User: Tryptophan is the signature residue of this site on Ligand-binding protein SH3, from Enterobacterales.

The target: MAWCKAVLSPASVTHDYTSAYPDPIAVSKGERVLISHCDLQWRGWVWVTLASGKSGWAPQQLFSALSSHEGLCREDYCAHELTVRTGETLTILNALNGWYYAQKADGERGWLPQECATLL

The starting antibody Fv: VH: QVQLVQSGAEVKKPGASVKVSCRASGYTFVFYGISWVRQAPGQGLEWMGWIRTSRGNTDYSQKLQGRVTMTTDTSTNTVYMELRTLQSDDTAVYYCARSPGLSPKSFYTNYKGVWGQGTTVTVSS VL: DVVMTQSPLSLPVTLGQPASISCRSSQSVGYINGPIFLNWFQQGPGQSPRRLIYKASDRDSGVPDRFSGSGSGTDFTLKISRVEAEDVGVYYCMQIFQLPYTFGGGTKVEIK

A model of the two together, with the target as the first chain:
């Protein structure tokens, strides 16, 4: 996560969040993808399509442009989201585009909206 | 239950401003945006803009840019829409409506589309 | 701006018969292999609009299964399998793919 804080920070979940993403995309460093440009409302997110045809949302910052519609993945990315309950303690690993990448007590890692947790 | 309740009808003179409130209940307010849509008498629906309630950022239709301001108060779960320099063709029913607000990822979530009851704004000399 | 064109403008129907409303966009309103950002709304006389369909084909909660949406690319259809008296009103399509979001001009459904 090139532009996130790299400092491990504890956080407390302040709102329940249920994962909305049943088949998360995963993109490897060095992988070429098709990029559909983001809507202004959703700044920082791009729709990417892998060579397999699998598609999903990814942070724009993870890609270097190869052309107007193709990008090169700069860092491994998995779109997996956590399901969390108010009162849980998480370890925040990174933050990007209004989301945290975090680890639950059981070791599961994934994304959740920053609105759902407060840094301790 | 998910609900959006708007402030009451207003009568204004040309050149004045109107500020319509939209109070949300029954859901996590900061997870969703609020869009504003208006409908002039006998006409179709016109999108005016939206606000991301968690962060306060907005996008407005270009037609209304410079005359409209949307704000949010997360302590009362309320969004406000202010339209300035009113003219007679601003006479309409103004609606607030819940929209996706966290990121495009939330479009995979089945959620109930909810509209406020509407606020009639009449601009007459 | 994405222009949304509905047809017909007026649709008189007989109770119990099917109805079909067309919506065409001036450009695609979805991503390749992604969701389609096309909604359908119903507005009864004197009422607020009510969302019927999102993502072109998914019914909102509480919407009867006689309503169905279909289409992709630029051509979309709302169907009512058997029109009931409560279905009278104006129906709108709306794209939420590209700012500014835009509505179709509406289709008025009346019982003849």
């Amino acid at each position: 996560m090139a532009w996130c804080k790299a400092v491990l920070s504890p956080a407390s979940v302040t709102h329940d969040y249920t994962s909305a993403y049943p088949d998360p995309i995963a993109v490897s460093k060095g992988e070429r993808v098709l990029i559909s440009h983001c809507d202004l409302q959703w700044r920082g997110w791009v729709w990417v399509t892998l060579a397999s045809g699998k598609s999903g949302w990814a942070p724009q910052q993870l890609f270097s442009a190869l052309s107007s519609h193709e990008g090169l993945c700069r860092e491994d990315y998995c779109a997996h989201e956590l399901t969390v309950r108010t009162g849980e303690t998480l370890t925040i690993l990174n933050a990007l585009n209004g989301w945290y990448y975090a680890q639950k007590a059981d070791g599961e890692r994934g994304w959740l909206p920053q609105e759902c947790a407060t840094l301790l | 239950q998910v609900q959006l309740v708007q402030s009451g009808a207003e009568v204004k003179k040309p050149g004045a401003s109107v500020k319509v409130s939209c109070r949300a209940s029954g859901y996590t307010f900061v997870f969703y945006g609020i869009s504003w849509v208006r409908q002039a008498p006998g006409q179709g629906l016109e999108w005016m803009g939206w606000i991301r309630t968690s962060r306060g950022n907005t996008d407005y239709s270009q037609k209304l840019q410079g005359r409209v301001t949307m704000t949010t108060d997360t302590s009362t779960n309320t969004v406000y829409m202010e339209l300035r320099t009113l003219q007679s063709d601003d006479t309409a029913v103004y609606y607030c409506a819940r929209s996706p607000g966290l990121s495009p990822k939330s479009f995979y979530t089945n959620y109930k589309g909810v509209w406020g009851q509407g606020t009639t704004v009449t601009v007459s000399s | 701006d994405v222009v949304m064109t509905q047809s017909p403008l007026s649709l008189p129907v007989t109770l119990g018969q099917p109805a079909s409303i067309s919506c065409r966009s001036s450009q695609s309103v979805g991503y390749i292999n992604g969701p389609i950002f096309l909604n359908w709304f119903q507005q009864g006389p004197g009422q607020s609009p009510r969302r019927l369909i999102y993502k072109a084909s998914d019914r909102d909660s509480g919407v009867p299964d006689r309503f169905s949406g279909s289409g992709s690319g630029t051509d979309f259809t709302l169907k009512i399998s058997r029109v009931e008296a409560e279905d009278v009103g104006v129906y709108y399509c709306m794209q939420i793919f590209q700012l500014p979001y835009t509505f179709g001009g509406g289709t008025k459904v009346e019982i003849k």

How are mutations judged?

Advisor: Each effect is called from a computed structure's interface, with nothing measured in a lab. Numbering runs sequentially along each chain. Binder residues carry VH or VL; the rest are the target's.

User: The first round changes VH tyrosine 108 to glutamate and VL tyrosine 101 to alanine. What happens?

Advisor: The pair is predicted to be harmful. In CDR-H3, VH Glu108 hydrogen-bonds to Tyr21 but gives up the ring's packing on Trp47. In CDR-L3, VL Ala101 no longer reaches Gln41. VH Arg52 also loses its salt bridge to Glu115. Either mutation could be responsible.

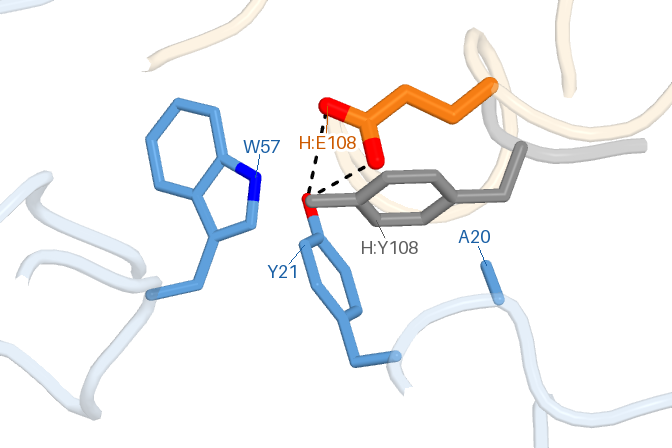
VH tyrosine 108 to glutamate near Tyr21 and Trp57, with the old side chain gray, the new one orange and target residues blue. The close-ups each come from a single predicted structure, whose polar contacts are dashed; the text counts only contacts that most of the models share.

User: And VH phenylalanine 31 to tyrosine, in CDR-H1?

Advisor: Predicted binding is greatly reduced. The ring still meets His15, Tyr17 and Cys116 and adds a hydrogen bond to Asp16's backbone, while VH Tyr108 leaves Trp47. The hydroxyl may shift the pose, but the contacts hardly explain so large a drop.

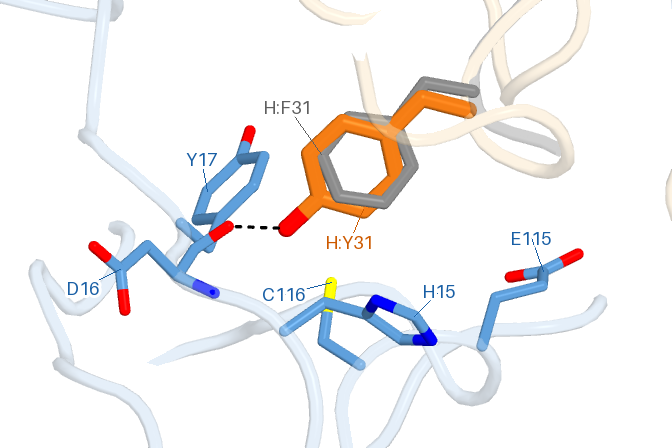
VH phenylalanine 31 to tyrosine beside His15, Asp16 and Tyr17.

User: What about VH serine 54 to glycine with VL tyrosine 101 to arginine?

Advisor: This is predicted to bind better and becomes the best design so far. VL Arg101 keeps the hydrogen bond and packing with Gln41. In CDR-H2, VH Gly54 gives up serine's hydrogen bond to Glu115, and VH Arg55 loses its salt bridge there, but VH Arg52 gains a bond to Gly98's backbone. Glycine may let the loop resettle, though neither mutation is isolated.

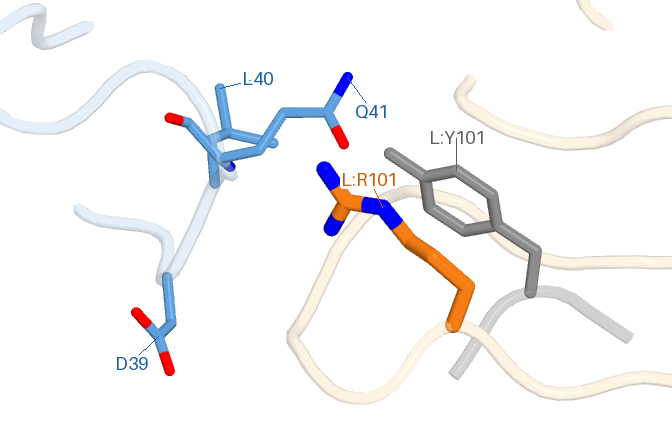
VL tyrosine 101 to arginine near Asp39, Leu40 and Gln41.

User: Next is VL phenylalanine 37 to glycine, in CDR-L1.

Advisor: It is predicted to be helpful and is carried forward. The ring's contact with Trp57 goes, yet VH Trp50 now meets Trp42, VH Phe107 meets Gln41 and VL Tyr31 meets His37. A few other contacts lapse, but removing bulk plausibly lets neighboring loops seat better.

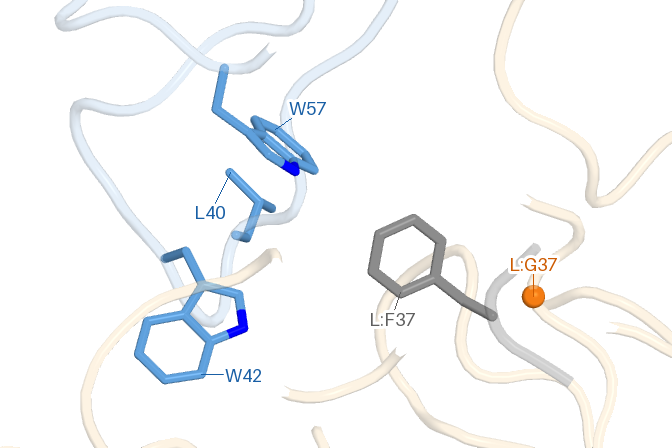
VL phenylalanine 37 to glycine near Trp42 and Trp57.

User: How do VH arginine 55 to lysine and VL leucine 99 to serine fare?

Advisor: Predicted binding is improved, so both stay. VH Lys55 keeps the hydrogen bond to Gln114 and leaves Gly98, where VH Arg52 now packs while bonding to Asn97's backbone. VL Ser99 retains Leu40 and trades packing on Gln41 for a bond from its own backbone to Asp39. Slimmer side chains may make room, though the credit cannot be divided.

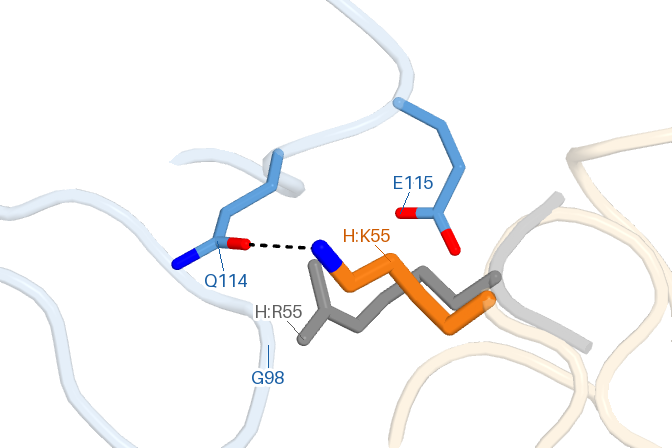
VH arginine 55 to lysine beside Gly98, Gln114 and Glu115.

User: Then VH glycine 54 to tryptophan with VH tyrosine 108 to tryptophan?

Advisor: The pair scores below the best design so far. VH Tyr108 lies against Trp47 and Trp57 and hydrogen-bonds to the latter, whereas its replacement only grazes Trp57. VH Trp54 reaches Glu115, but VH Arg52 loses its bond to Asn97 and packing on Gly98. Either large ring may fit poorly.

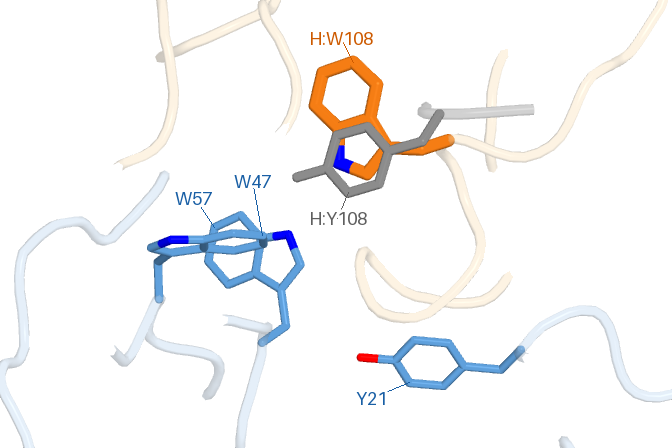
VH tyrosine 108 to tryptophan near Tyr21, Trp47 and Trp57.

User: What of VH serine 106 to aspartate with VL arginine 101 to lysine?

Advisor: Predicted binding is essentially unchanged, and neither is kept. VH Ser106 only brushes Tyr21, and aspartate makes no lasting contact. VL Lys101, also long and positive, preserves arginine's salt bridge to Asp39 and hydrogen bond to Gln41.

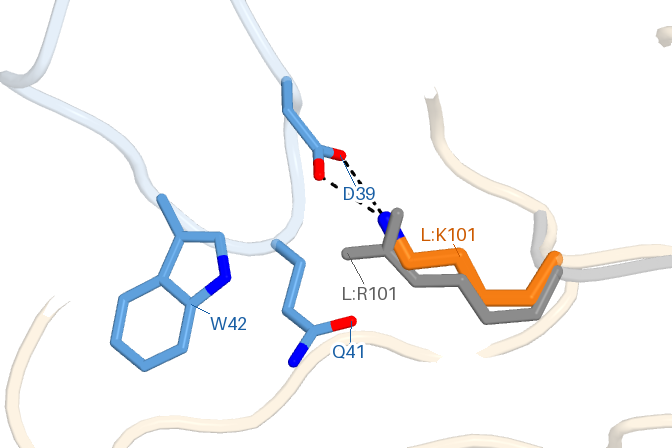
VL arginine 101 to lysine near Asp39, Gln41 and Trp42.

User: And VL arginine 101 to lysine alone?

Advisor: It is predicted to be harmless, with no gain, so arginine stays. The same contacts persist, suggesting that the two are interchangeable here and that VH Asp106 matters little.

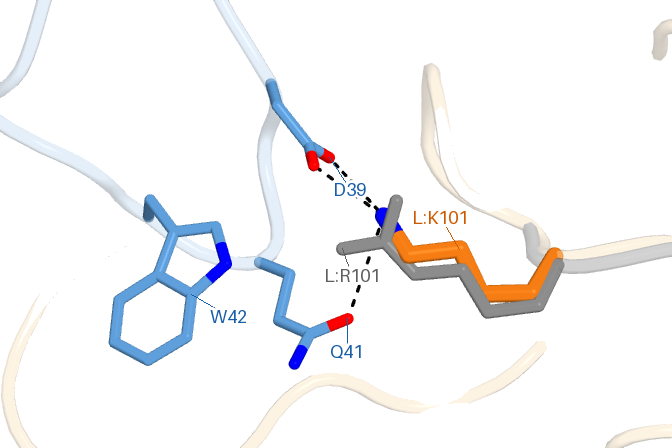
VL arginine 101 to lysine on its own, beside Asp39 and Gln41.

User: How about VH glycine 54 to asparagine and VH leucine 102 to proline?

Advisor: This is predicted to bind far worse. VH Leu102 rests on Pro113, and its backbone hydrogen-bonds to Trp99. Proline loses both, perhaps because it has no amide hydrogen and restricts the loop. Both new residues touch Glu115, and VH Arg52 again slips from Asn97 and Gly98. The asparagine may share the blame.

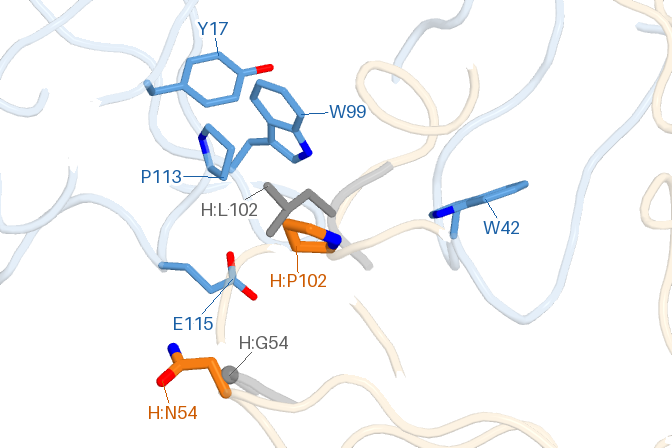
VH leucine 102 to proline and glycine 54 to asparagine near Trp99, Pro113 and Glu115.

User: What if VL arginine 101 goes back to tyrosine?

Advisor: It scores about level, and arginine remains. Tyrosine replaces the Asp39 salt bridge with a hydrogen bond and still packs on Gln41. Positive charge therefore seems optional, which hints that VH Gly54 contributes to the earlier gain, although the surroundings have since changed.

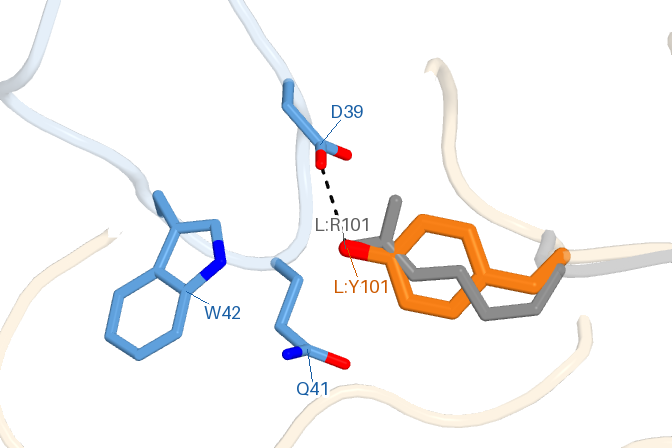
VL arginine 101 to tyrosine beside Asp39 and Gln41.

User: And VH glycine 101 to tryptophan, in CDR-H3?

Advisor: It is predicted to be very harmful. Glycine scarcely contacts Trp42. The new ring lands on Glu115, while VH Leu102 loses its bond to Trp99 and VH Arg52 its bond to Asn97 and packing on Gly98. The bulk probably displaces both loops.

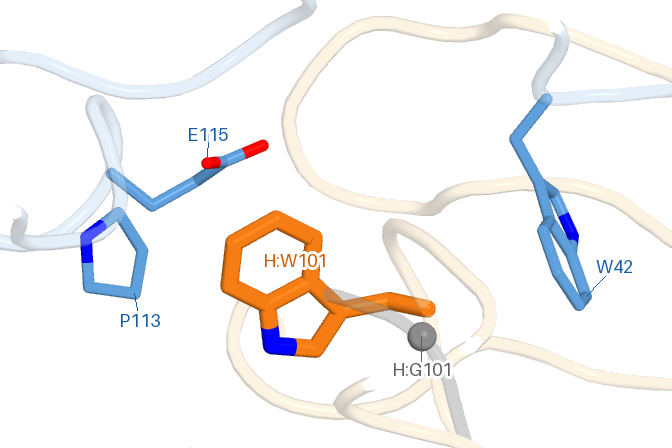
VH glycine 101 to tryptophan near Trp42, Pro113 and Glu115.

User: What about VH tryptophan 50 to histidine with VL asparagine 33 to aspartate?

Advisor: Predicted binding is reduced. The smaller VH His50 hydrogen-bonds to Gln41 but lacks tryptophan's contact with Trp42. VL residue 33 switches its hydrogen bond from Gly53's backbone to Ser55's, perhaps because aspartate's side chain cannot donate one. Either change could account for the drop.

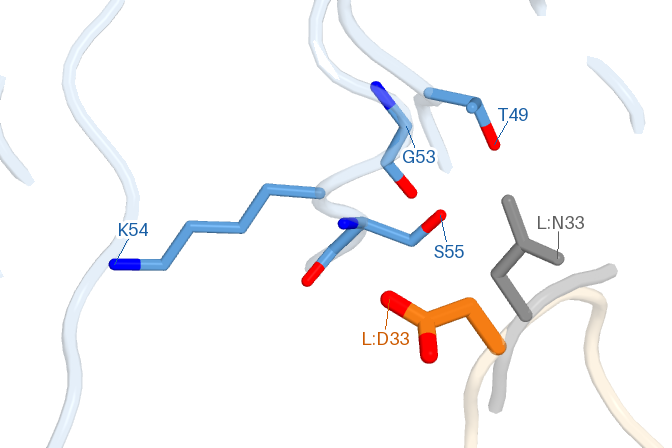
VL asparagine 33 to aspartate near Gly53 and Ser55.

User: And VL phenylalanine 97 to leucine, in CDR-L3?

Advisor: It is predicted to be harmless but brings no gain and is not kept. Leucine also packs on His37 and keeps the bond from its own backbone, so the aromatic ring appears dispensable.

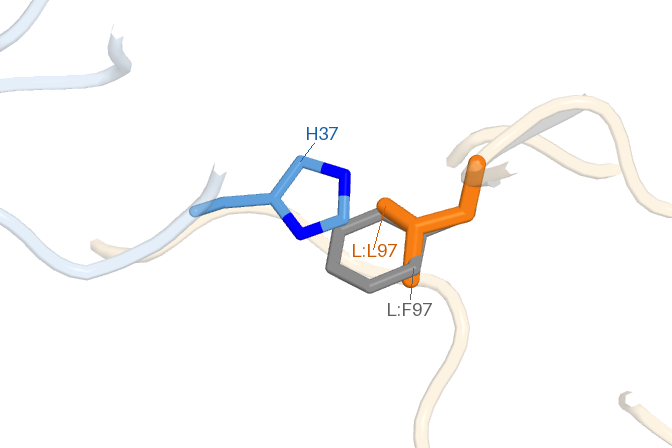
VL phenylalanine 97 to leucine beside His37.

User: How do VH valine 30 to isoleucine and VH threonine 109 to tyrosine do?

Advisor: Predicted binding is about unchanged, so neither is adopted. VH Ile30 adds His15 to valine's contact with Glu115. VH Tyr109 rests on Ala20, whereas threonine only skims Tyr21. These extra contacts seem to add little.

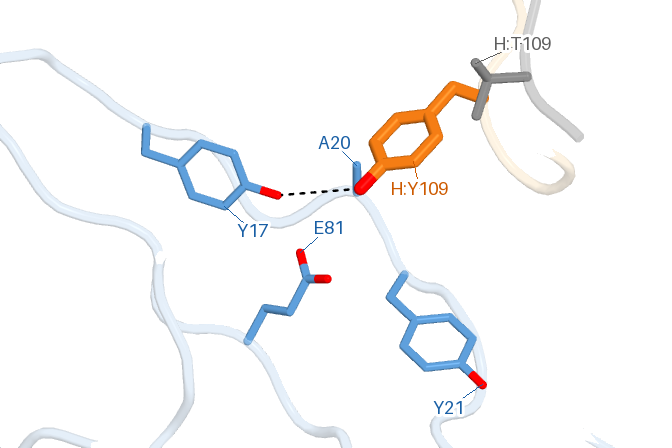
VH threonine 109 to tyrosine near Ala20 and Tyr21.

User: Which design is best overall, and what does this target want?

Advisor: The design with VH Gly54 and Lys55 and VL Gly37, Ser99 and Arg101 is predicted to bind far better than the start, with a confidently modelled interface.

Its sequence: VH: QVQLVQSGAEVKKPGASVKVSCRASGYTFVFYGISWVRQAPGQGLEWMGWIRTGKGNTDYSQKLQGRVTMTTDTSTNTVYMELRTLQSDDTAVYYCARSPGLSPKSFYTNYKGVWGQGTTVTVSS VL: DVVMTQSPLSLPVTLGQPASISCRSSQSVGYINGPIGLNWFQQGPGQSPRRLIYKASDRDSGVPDRFSGSGSGTDFTLKISRVEAEDVGVYYCMQIFQSPRTFGGGTKVEIK

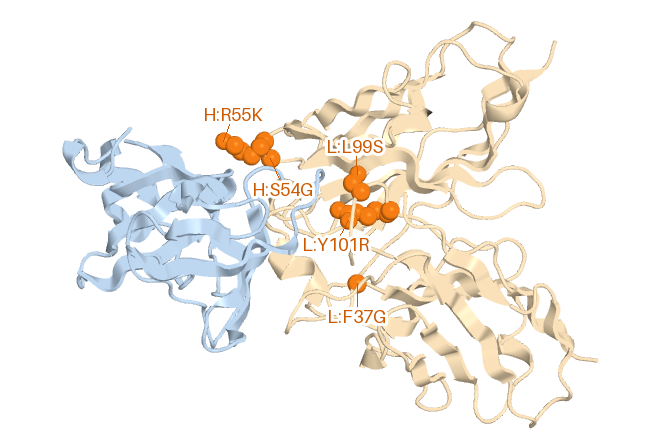
The final complex, with the target pale blue, the binder pale orange and side chains that differ from the start as orange spheres.

The predictions favor rings against the target's tryptophans: VH Trp50, Pro104, Phe107 and Tyr108, plus VL Tyr31. They favor VH Arg52 pairing with Glu115 and bonding to the Asn97 and Gly98 backbone, VH Leu102 bonding to Trp99, and plain phenylalanine at VH 31 against His15. VL 101 suits a long hydrogen-bonding side chain reaching Asp39 and Gln41, charged or not.

Glycine is favored at VH 101 and VL 37. On evidence from paired mutations only, so are glycine at VH 54, lysine at VH 55, and asparagine and serine at VL 33 and 99. The clearest things to avoid are tyrosine at VH 31 and tryptophan at VH 101, with proline at VH 102 also suspect.